User: The target is a dienelactone hydrolase domain-containing protein from Pentapetalae, possibly a single domain. What is its binding site like?

Target: MAVEFAKPVIHGLQEKGISKIGAAGLCWGAKVVVELAKDADIQVAALLHPTFVTLDDIKGVKVPVVILGAEFDKISPPELVKQFEAALQAKPEVDHFVKMFPGVSHGWTVRYRDEDVTAVKSAQEAHQDLVDWFGKCLQTAHSAL

Starting minibinder: QPYLFFYLRLPSPGPRLTLALLMRRGQSPADPGYVLMIGPPQEDDYEEEGEIEEGDNSEGFSEEEKERARRFMRALVQ

Modelled complex:
Amino acid sequence: MAVEFAKPVIHGLQEKGISKIGAAGLCWGAKVVVELAKDADIQVAALLHPTFVTLDDIKGVKVPVVILGAEFDKISPPELVKQFEAALQAKPEVDHFVKMFPGVSHGWTVRYRDEDVTAVKSAQEAHQDLVDWFGKCLQTAHSAL
Amino acid sequence: QPYLFFYLRLPSPGPRLTLALLMRRGQSPADPGYVLMIGPPQEDDYEEEGEIEEGDNSEGFSEEEKERARRFMRALVQ
């Protein structure tokens, strides 16, 4: 699994003295990131149109996590994403944000046509949400230690 | 808008890994954040590994801030 390629990168950054490390997982990459989030190898996580992520995975998350889902996702449909949100709401120690994007399908943040105005706007919005999430979480983490 | 990503595609024998340096406008880069991006490659092709690209909204960063960010990113791949 791609976790075995991601962990050495994270550990190498930590050995260089870097402590503000997040990860964002897209499609199958979300499974890698959620595993890192269960092991607390990273300080903050983002899962975009996740693949292979289960409710048990979400229940095990130990760090702040954002989940950005697609309305027309057959792999992680809105019903499953709502279950993810409910599980996170039951974890007061884990800051979270869950957002559903109308009018888009699985993978919209990596695959869209420039002429599809709705998909382009939604992908740009998701990107800004991602930047804002990591900006919030990584910039405030240093004050805690 | 207050944050900018600088992207660096990492050499990897396995899946595509991209490292994003997160900088806030006006921030001293002494302790920046890093985000490891993991997922399928974008459709538009294979970009050259080791290249550093500025994200959108680089407006308002001084050339000194941008060059410092590039130095941090290059040091990580050494």
């Amino acid at each position: 699994m791609a976790v075995e390629f991601a962990k050495p990168v994270i550990h190498g950054l930590q050995e260089k003295g870097i402590s503000k490390i997040g990860a964002a997982g897209l499609c199958w990459g979300a499974k890698v990131v959620v595993e890192l989030a269960k092991d607390a190898d990273i300080q903050v996580a983002a899962l975009l149109h996740p693949t292979f992520v289960t409710l048990d995975d979400i229940k095990g998350v130990k760090v702040p996590v954002v989940i950005l889902g697609a309305e027309f996702d057959k792999i992680s449909p809105p019903e499953l994403v709502k279950q993810f949100e409910a599980a996170l709401q039951a974890k007061p120690e884990v800051d979270h944000f869950v957002k559903m994007f109308p009018g888009v399908s699985h993978g919209w943040t990596v695959r869209y046509r420039d002429e599809d105005v709705t998909a382009v706007k939604s992908a740009q919005e998701a990107h800004q949400d991602l930047v804002d999430w990591f900006g919030k979480c990584l910039q405030t983490a240093h004050s805690a230690l | 808008q207050p944050y900018l990503f600088f992207y660096l595609r990492l050499p990897s024998p396995g899946p595509r890994l991209t490292l994003a340096l997160l900088m806030r406008r006006g921030q001293s880069p002494a302790d920046p954040g890093y985000v490891l991006m993991i997922g399928p490659p974008q459709e538009d092709d294979y970009e050259e590994e080791g290249e550093i690209e500025e994200g959108d909204n680089s407006e308002g960063f001084s050339e000194e801030e941008k060059e410092r960010a590039r130095r941090f990113m290059r040091a990580l791949v050494q």

Model: The site is a strand flanked by largely hydrophobic helix surfaces. Binder Tyr34, Leu36 and Ile38 form backbone hydrogen bonds along target Lys20 to Leu26. All structures and effects on binding here are a model's predictions, presumably reasonable but not measured.

User: How do the binder changes Phe6 to Leu, Gly39 to Ala and Asp56 to Pro fare?

Model: Only Gly39 starts with any contact, grazing target Leu26, Trp28 and Gly29. Computed binding goes up sharply, making this variant the current lead. Pro56 now meets target His127, Ile38 reaches target Val33, and Pro41 meets target Trp28. Stiffening the backbone may help, but no change can be credited alone.

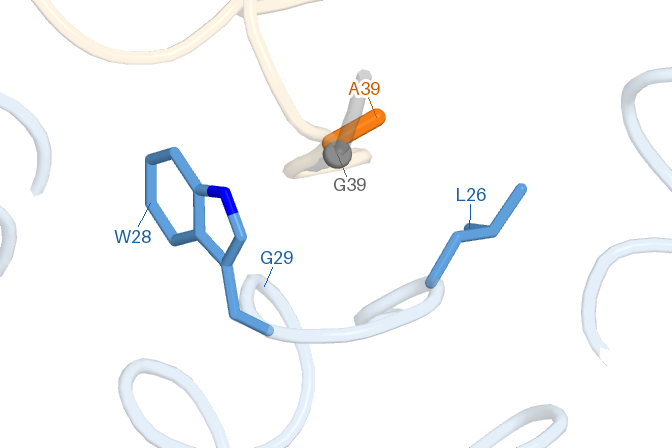
Gly39 to Ala (old gray, new orange) beside target Leu26, Trp28 and Gly29 (blue). Only one of the repeated predictions is pictured each time, with dashes for its possible hydrogen bonds; a bond that most other predictions lack is treated as absent in the text.

User: What about Tyr3 to Arg, Pro15 to Phe and Pro56 to Ile?

Model: Tyr3 touches target Val131 and Gly135, Pro15 target Ala2, Phe5 and Trp28, and Pro56 target His127. Predicted binding is weaker than the current lead's. Ile56 gains contacts, but Arg3 loses target Val131 and packing elsewhere slips, perhaps because the prolines help shape their loops.

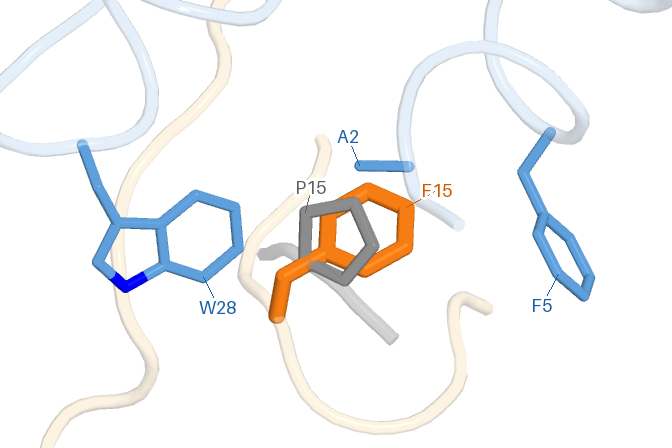
Pro15 to Phe beside target Ala2, Phe5 and Trp28.

User: And Gly33 to Asn, Ala39 to Val and Leu76 to Lys?

Model: The first two make only glancing contact, while Leu76 lies against target Leu13, Lys16 and Ile18. Predicted binding is essentially unchanged, so the current lead stays. Asn33 packs against target Leu138 and Val39 against target Leu26 and Val110, possibly offsetting Lys76's loss of target Leu13.

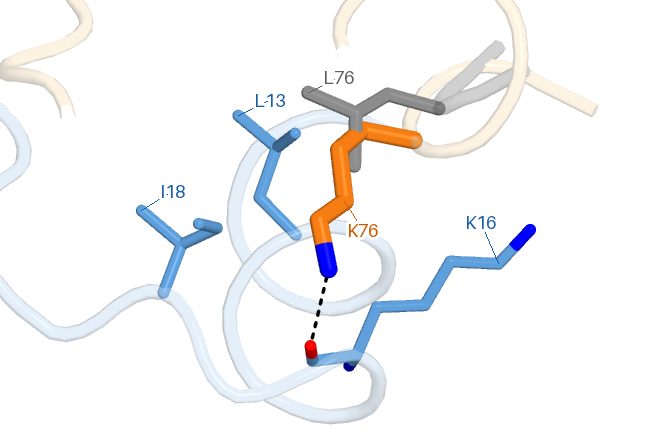
Leu76 to Lys beside target Leu13, Lys16 and Ile18.

User: Leu22 to Thr, Arg24 to Phe and Pro56 to Tyr?

Model: Leu22 rests on target Phe134, Arg24 brushes target Gln139, and Pro56 touches target His127. Computed binding goes down. Both new rings find contacts, but Thr22 leaves target Phe134, a hydrophobic loss that may outweigh them.

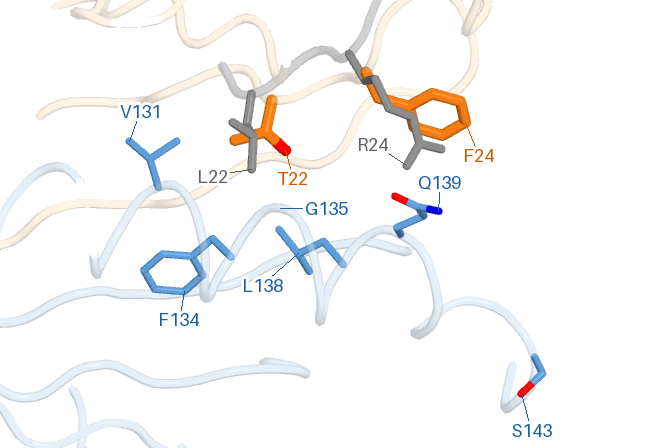
Leu22 to Thr and Arg24 to Phe near target Phe134, Leu138 and Gln139.

User: What happens with Phe5 to Trp and Pro13 to Ile?

Model: Binder Phe5 touches target Val131, and Pro13 touches the target's own Phe5. The pair is predicted to be harmless, without displacing the current lead. Trp5 adds target Phe134 while Ile13 loosens its contact, so the effects may cancel.

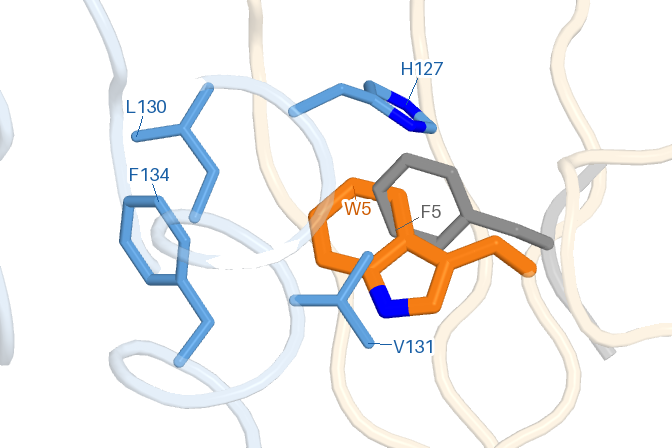
Phe5 to Trp near target Val131 and Phe134.

User: Pro56 to Glu with Asn57 to Asp?

Model: In this loop, Pro56 meets target His127 and Asn57 skims target Gln128. Predicted binding is reduced. Neither acid holds a contact, and Tyr7's hydrogen bond to target His127 disappears. The charged pair may prefer water to this helix surface.

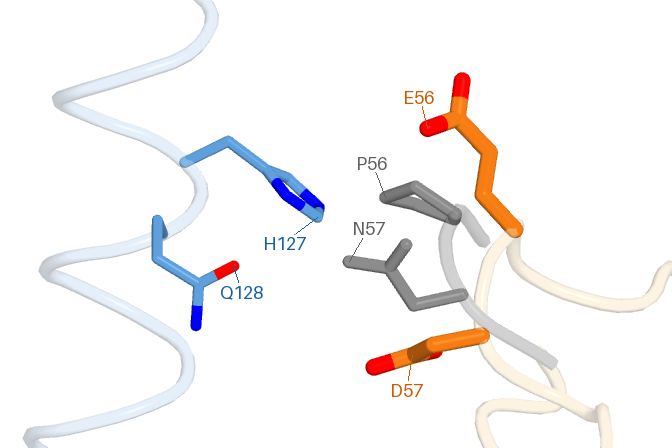
Pro56 to Glu and Asn57 to Asp near target His127 and Gln128.

User: How about Tyr7 to Phe and Met37 to Leu?

Model: Tyr7 hydrogen-bonds to target His127, and Met37 grazes target Ala24. Computed binding holds level, and the current lead stays. Phe7 lacks the hydroxyl, and both it and Pro56 lose target His127, suggesting those contacts are dispensable.

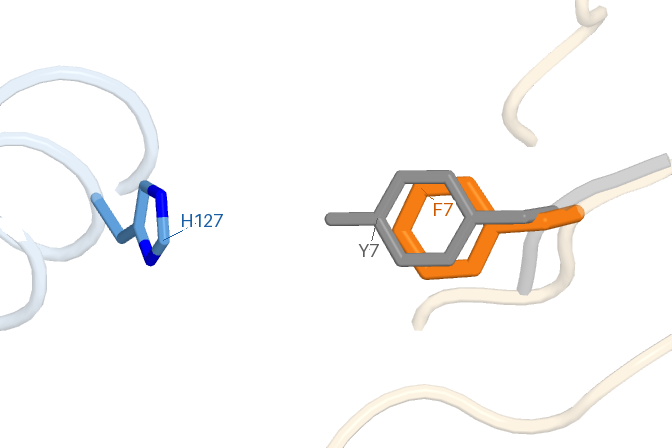
Tyr7 to Phe beside target His127.

User: Tyr3 to Leu, Met37 to Trp and Pro40 to Leu?

Model: Tyr3 touches target Val131 and Gly135, Met37 skims target Ala24, and Pro40 sits against target Cys27 and Trp28. This variant is computed to be very unfavorable, with no reliable placement on the target. Tryptophan might crowd the paired strands, but there are no contacts to confirm it.

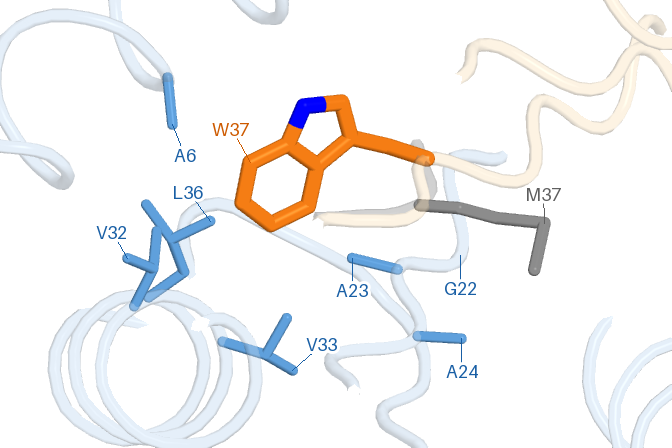
Met37 to Trp near target Gly22, Ala23 and Ala24.

User: And Ile38 to Thr, Pro41 to Tyr and Pro56 to Ser?

Model: Ile38 nestles against target Gly29, Val32 and Val33, while the prolines touch target Trp28 and His127. Predicted binding is far weaker, and the binding geometry becomes uncertain. Polar threonine in a hydrophobic patch is one plausible cause.

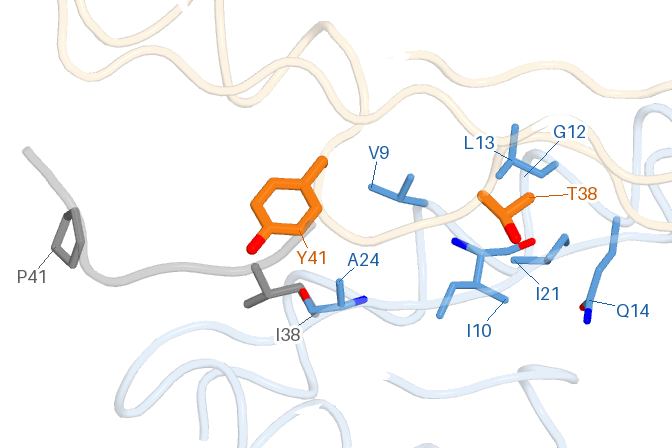
Ile38 to Thr and Pro41 to Tyr, overlaid on the current lead's pose, with target Val9, Leu13 and Ala24.

User: What does Phe5 to Thr do alone?

Model: Binder Phe5, on the first strand, contacts target Val131. The change is predicted to be helpful and joins the current lead. Thr5 keeps that contact, and Leu22 now shares it. A smaller, beta-branched residue probably suits the strand and lets Leu22 settle closer.

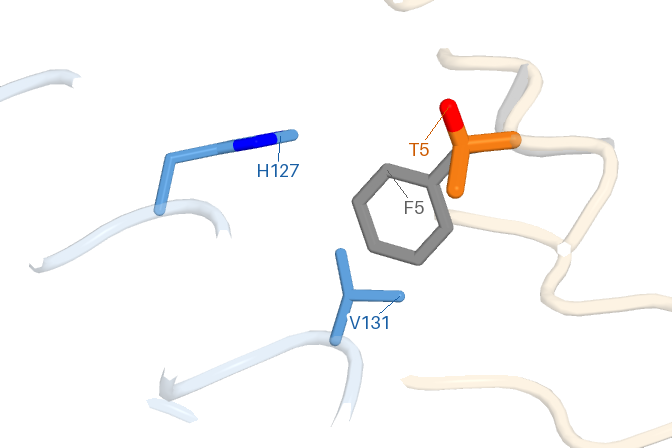
Phe5 to Thr near target His127 and Val131.

User: Pro32 to Ala with Glu63 to Pro?

Model: Loop residue Pro32 brushes target Lys20, and Glu63, in the helix, has no lasting contact. Predicted binding is stronger, so both enter the current lead. Neither gains a contact, but Tyr3 and Gln27 now reach target Gln139, suggesting an indirect effect.

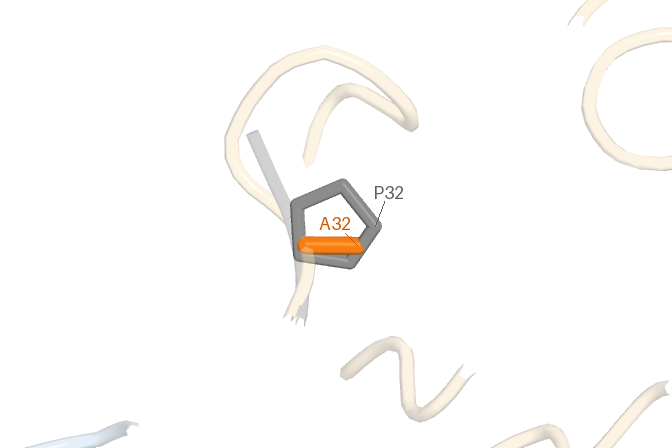
Pro32 to Ala, with no target residue near enough to draw.

User: Tyr3 to Met, Val35 to Glu and Pro56 to His?

Model: Tyr3 contacts target Gly135 and Gln139, Val35 target Gly22, Ala23 and Phe134, and Pro56 target His127. Computed binding goes down steeply, leaving no dependable model of the complex. Burying a charge at position 35 is a likely cause, though it is not isolated.

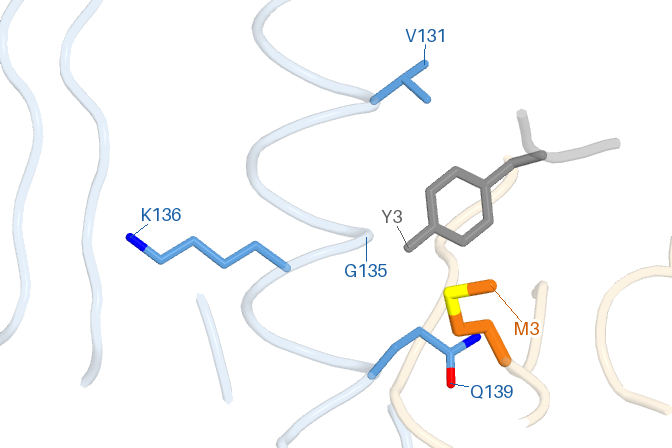
Tyr3 to Met, overlaid on the current lead's pose, near target Val131, Gly135 and Gln139.

User: What about Ala32 to Glu, Tyr34 to Gln and Leu76 to Tyr?

Model: Ala32 grazes target Lys20, while Tyr34 and Leu76 both cover target Ile18. The set is predicted to be very harmful. Gln34 keeps the backbone pairing, but neither it nor Tyr76 covers target Ile18, and Asp31 loses its salt bridge to target Lys20. Backbone bonds seem insufficient without hydrophobic packing.

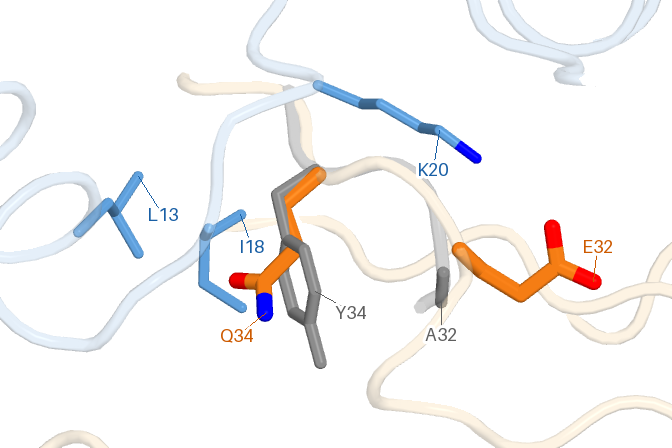
Tyr34 to Gln and Ala32 to Glu near target Leu13, Ile18 and Lys20.

User: Ala32 to Asp and Val35 to Trp?

Model: Ala32 skims target Lys20, and Val35 fits against target Gly22, Ala23 and Phe134. The pair is computed to be unfavorable. Trp35 reaches target Ala24 and Leu130, but Tyr3's hydrogen bond and Asp31's salt bridge break, perhaps because the bulky ring shifts the binder.

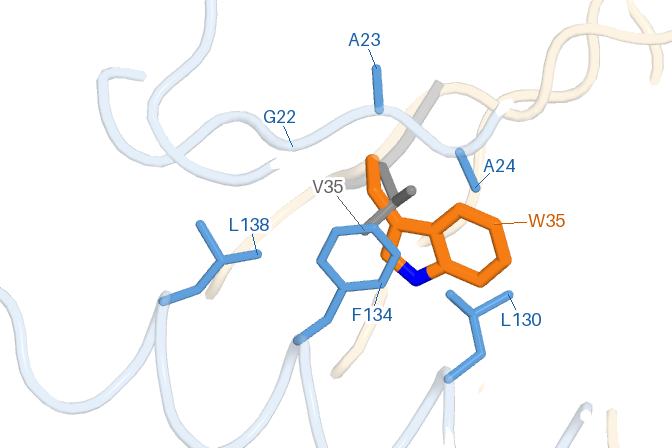
Val35 to Trp near target Gly22, Ala24, Leu130 and Phe134.

User: And Tyr3 to Phe with Ala75 to Gly?

Model: Tyr3 hydrogen-bonds to the backbone of target Gly135, and Ala75's backbone bonds to target Lys16. Predicted binding is about the same, so the current lead stands. Gly75 keeps its bond, which needs no side chain, and Phe3 may compensate for its missing hydroxyl by touching target Val131.

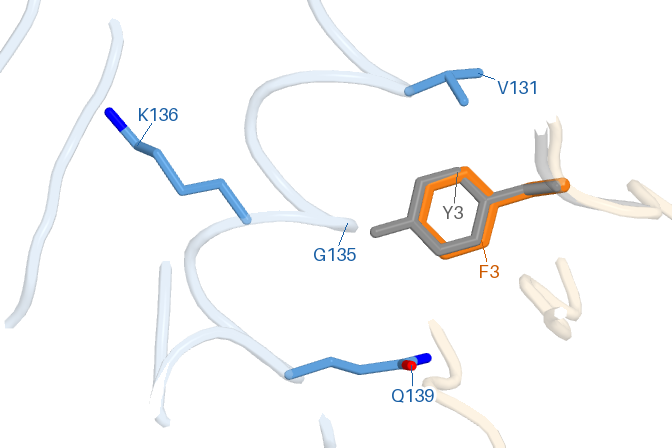
Tyr3 to Phe near target Val131, Gly135 and Gln139.

User: Gln27 to Arg and Tyr34 to Glu?

Model: Gln27 hydrogen-bonds to target Gln139, and Tyr34 lies over target Ile18. Predicted binding is greatly reduced, and the binder cannot be placed with confidence. Glutamate is probably a poor cover for isoleucine, although Arg27 may contribute.

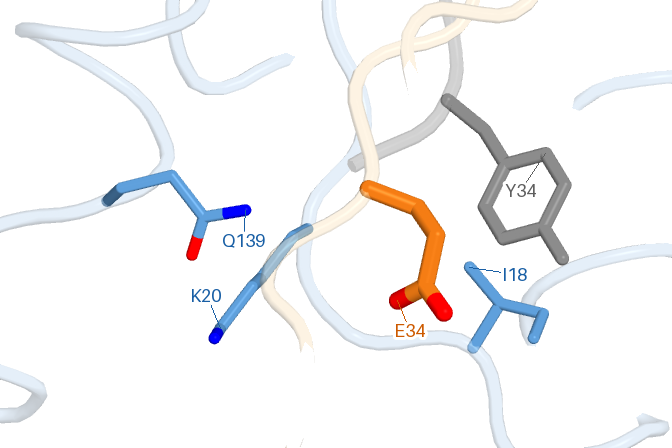
Tyr34 to Glu, overlaid on the current lead's pose, near target Ile18, Lys20 and Gln139.

User: How do Tyr3 to Met and Tyr34 to Phe fare?

Model: Tyr3 touches target Gly135 and Gln139, and Tyr34 target Ile18. Computed binding hardly moves, and neither change is kept. Met3 shifts to target Val131, while Phe34 retains the packing and backbone bonds, suggesting the ring matters more than the hydroxyl. Asp31's salt bridge is lost at little apparent cost.

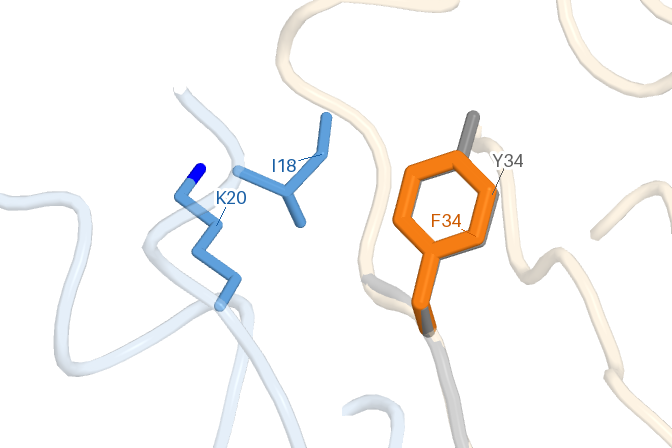
Tyr34 to Phe beside target Ile18 and Lys20.

User: Leu36 to Gln with Pro56 to Ala?

Model: Leu36 points from the pairing strand into target Ala6, Val9 and Ile10, and Pro56 touches target His127. Predicted binding is much weaker, with no trustworthy bound arrangement. A polar amide likely fits that hydrophobic patch poorly, though Ala56 may share the blame.

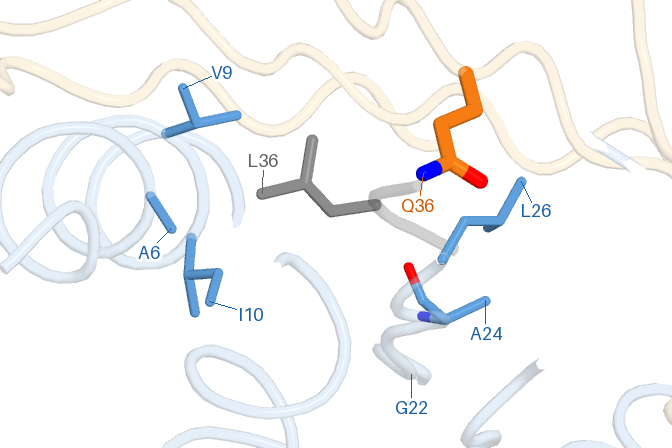
Leu36 to Gln, overlaid on the current lead's pose, near target Ala6, Val9 and Ile10.

User: Which design is best overall?

Model: It carries Phe5 to Thr, Phe6 to Leu, Pro32 to Ala, Gly39 to Ala, Asp56 to Pro and Glu63 to Pro. Its predicted binding is far stronger than the start's, with a confidently modelled interface.

Final sequence: QPYLTLYLRLPSPGPRLTLALLMRRGQSPADAGYVLMIAPPQEDDYEEEGEIEEGPNSEGFSPEEKERARRFMRALVQ

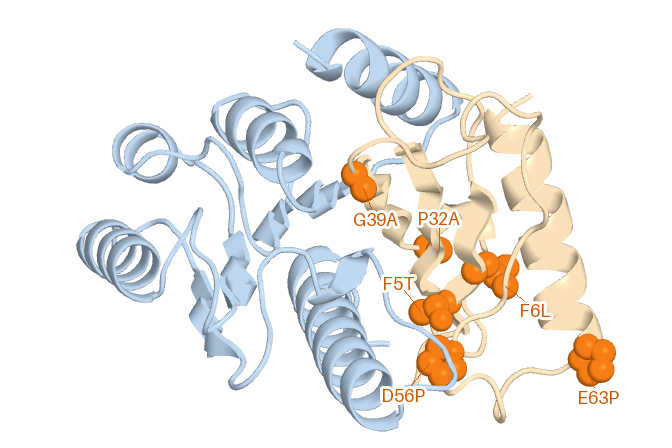
The final complex, with the target pale blue, the binder pale orange and changed side chains as orange spheres.

User: What does this target want from a binder?

Model: The predictions favor a strand paired along target Lys20 to Leu26 and lined with hydrophobic side chains: an aromatic ring at binder position 34, compact valine at 35, leucine at 36 and isoleucine at 38. Around it, they favor Leu22 against target Phe134, small Thr5 against target Val131, and probably Pro56 in its loop. Positions 3 and 7 tolerate losing their hydrogen bonds.

They argue against acids or other strongly polar replacements at 34, 35, 36 and 38, tryptophan at 35 or 37, and an acidic pair at 56 and 57. Only Thr5 is assessed alone, so the other preferences are inferences from combined changes.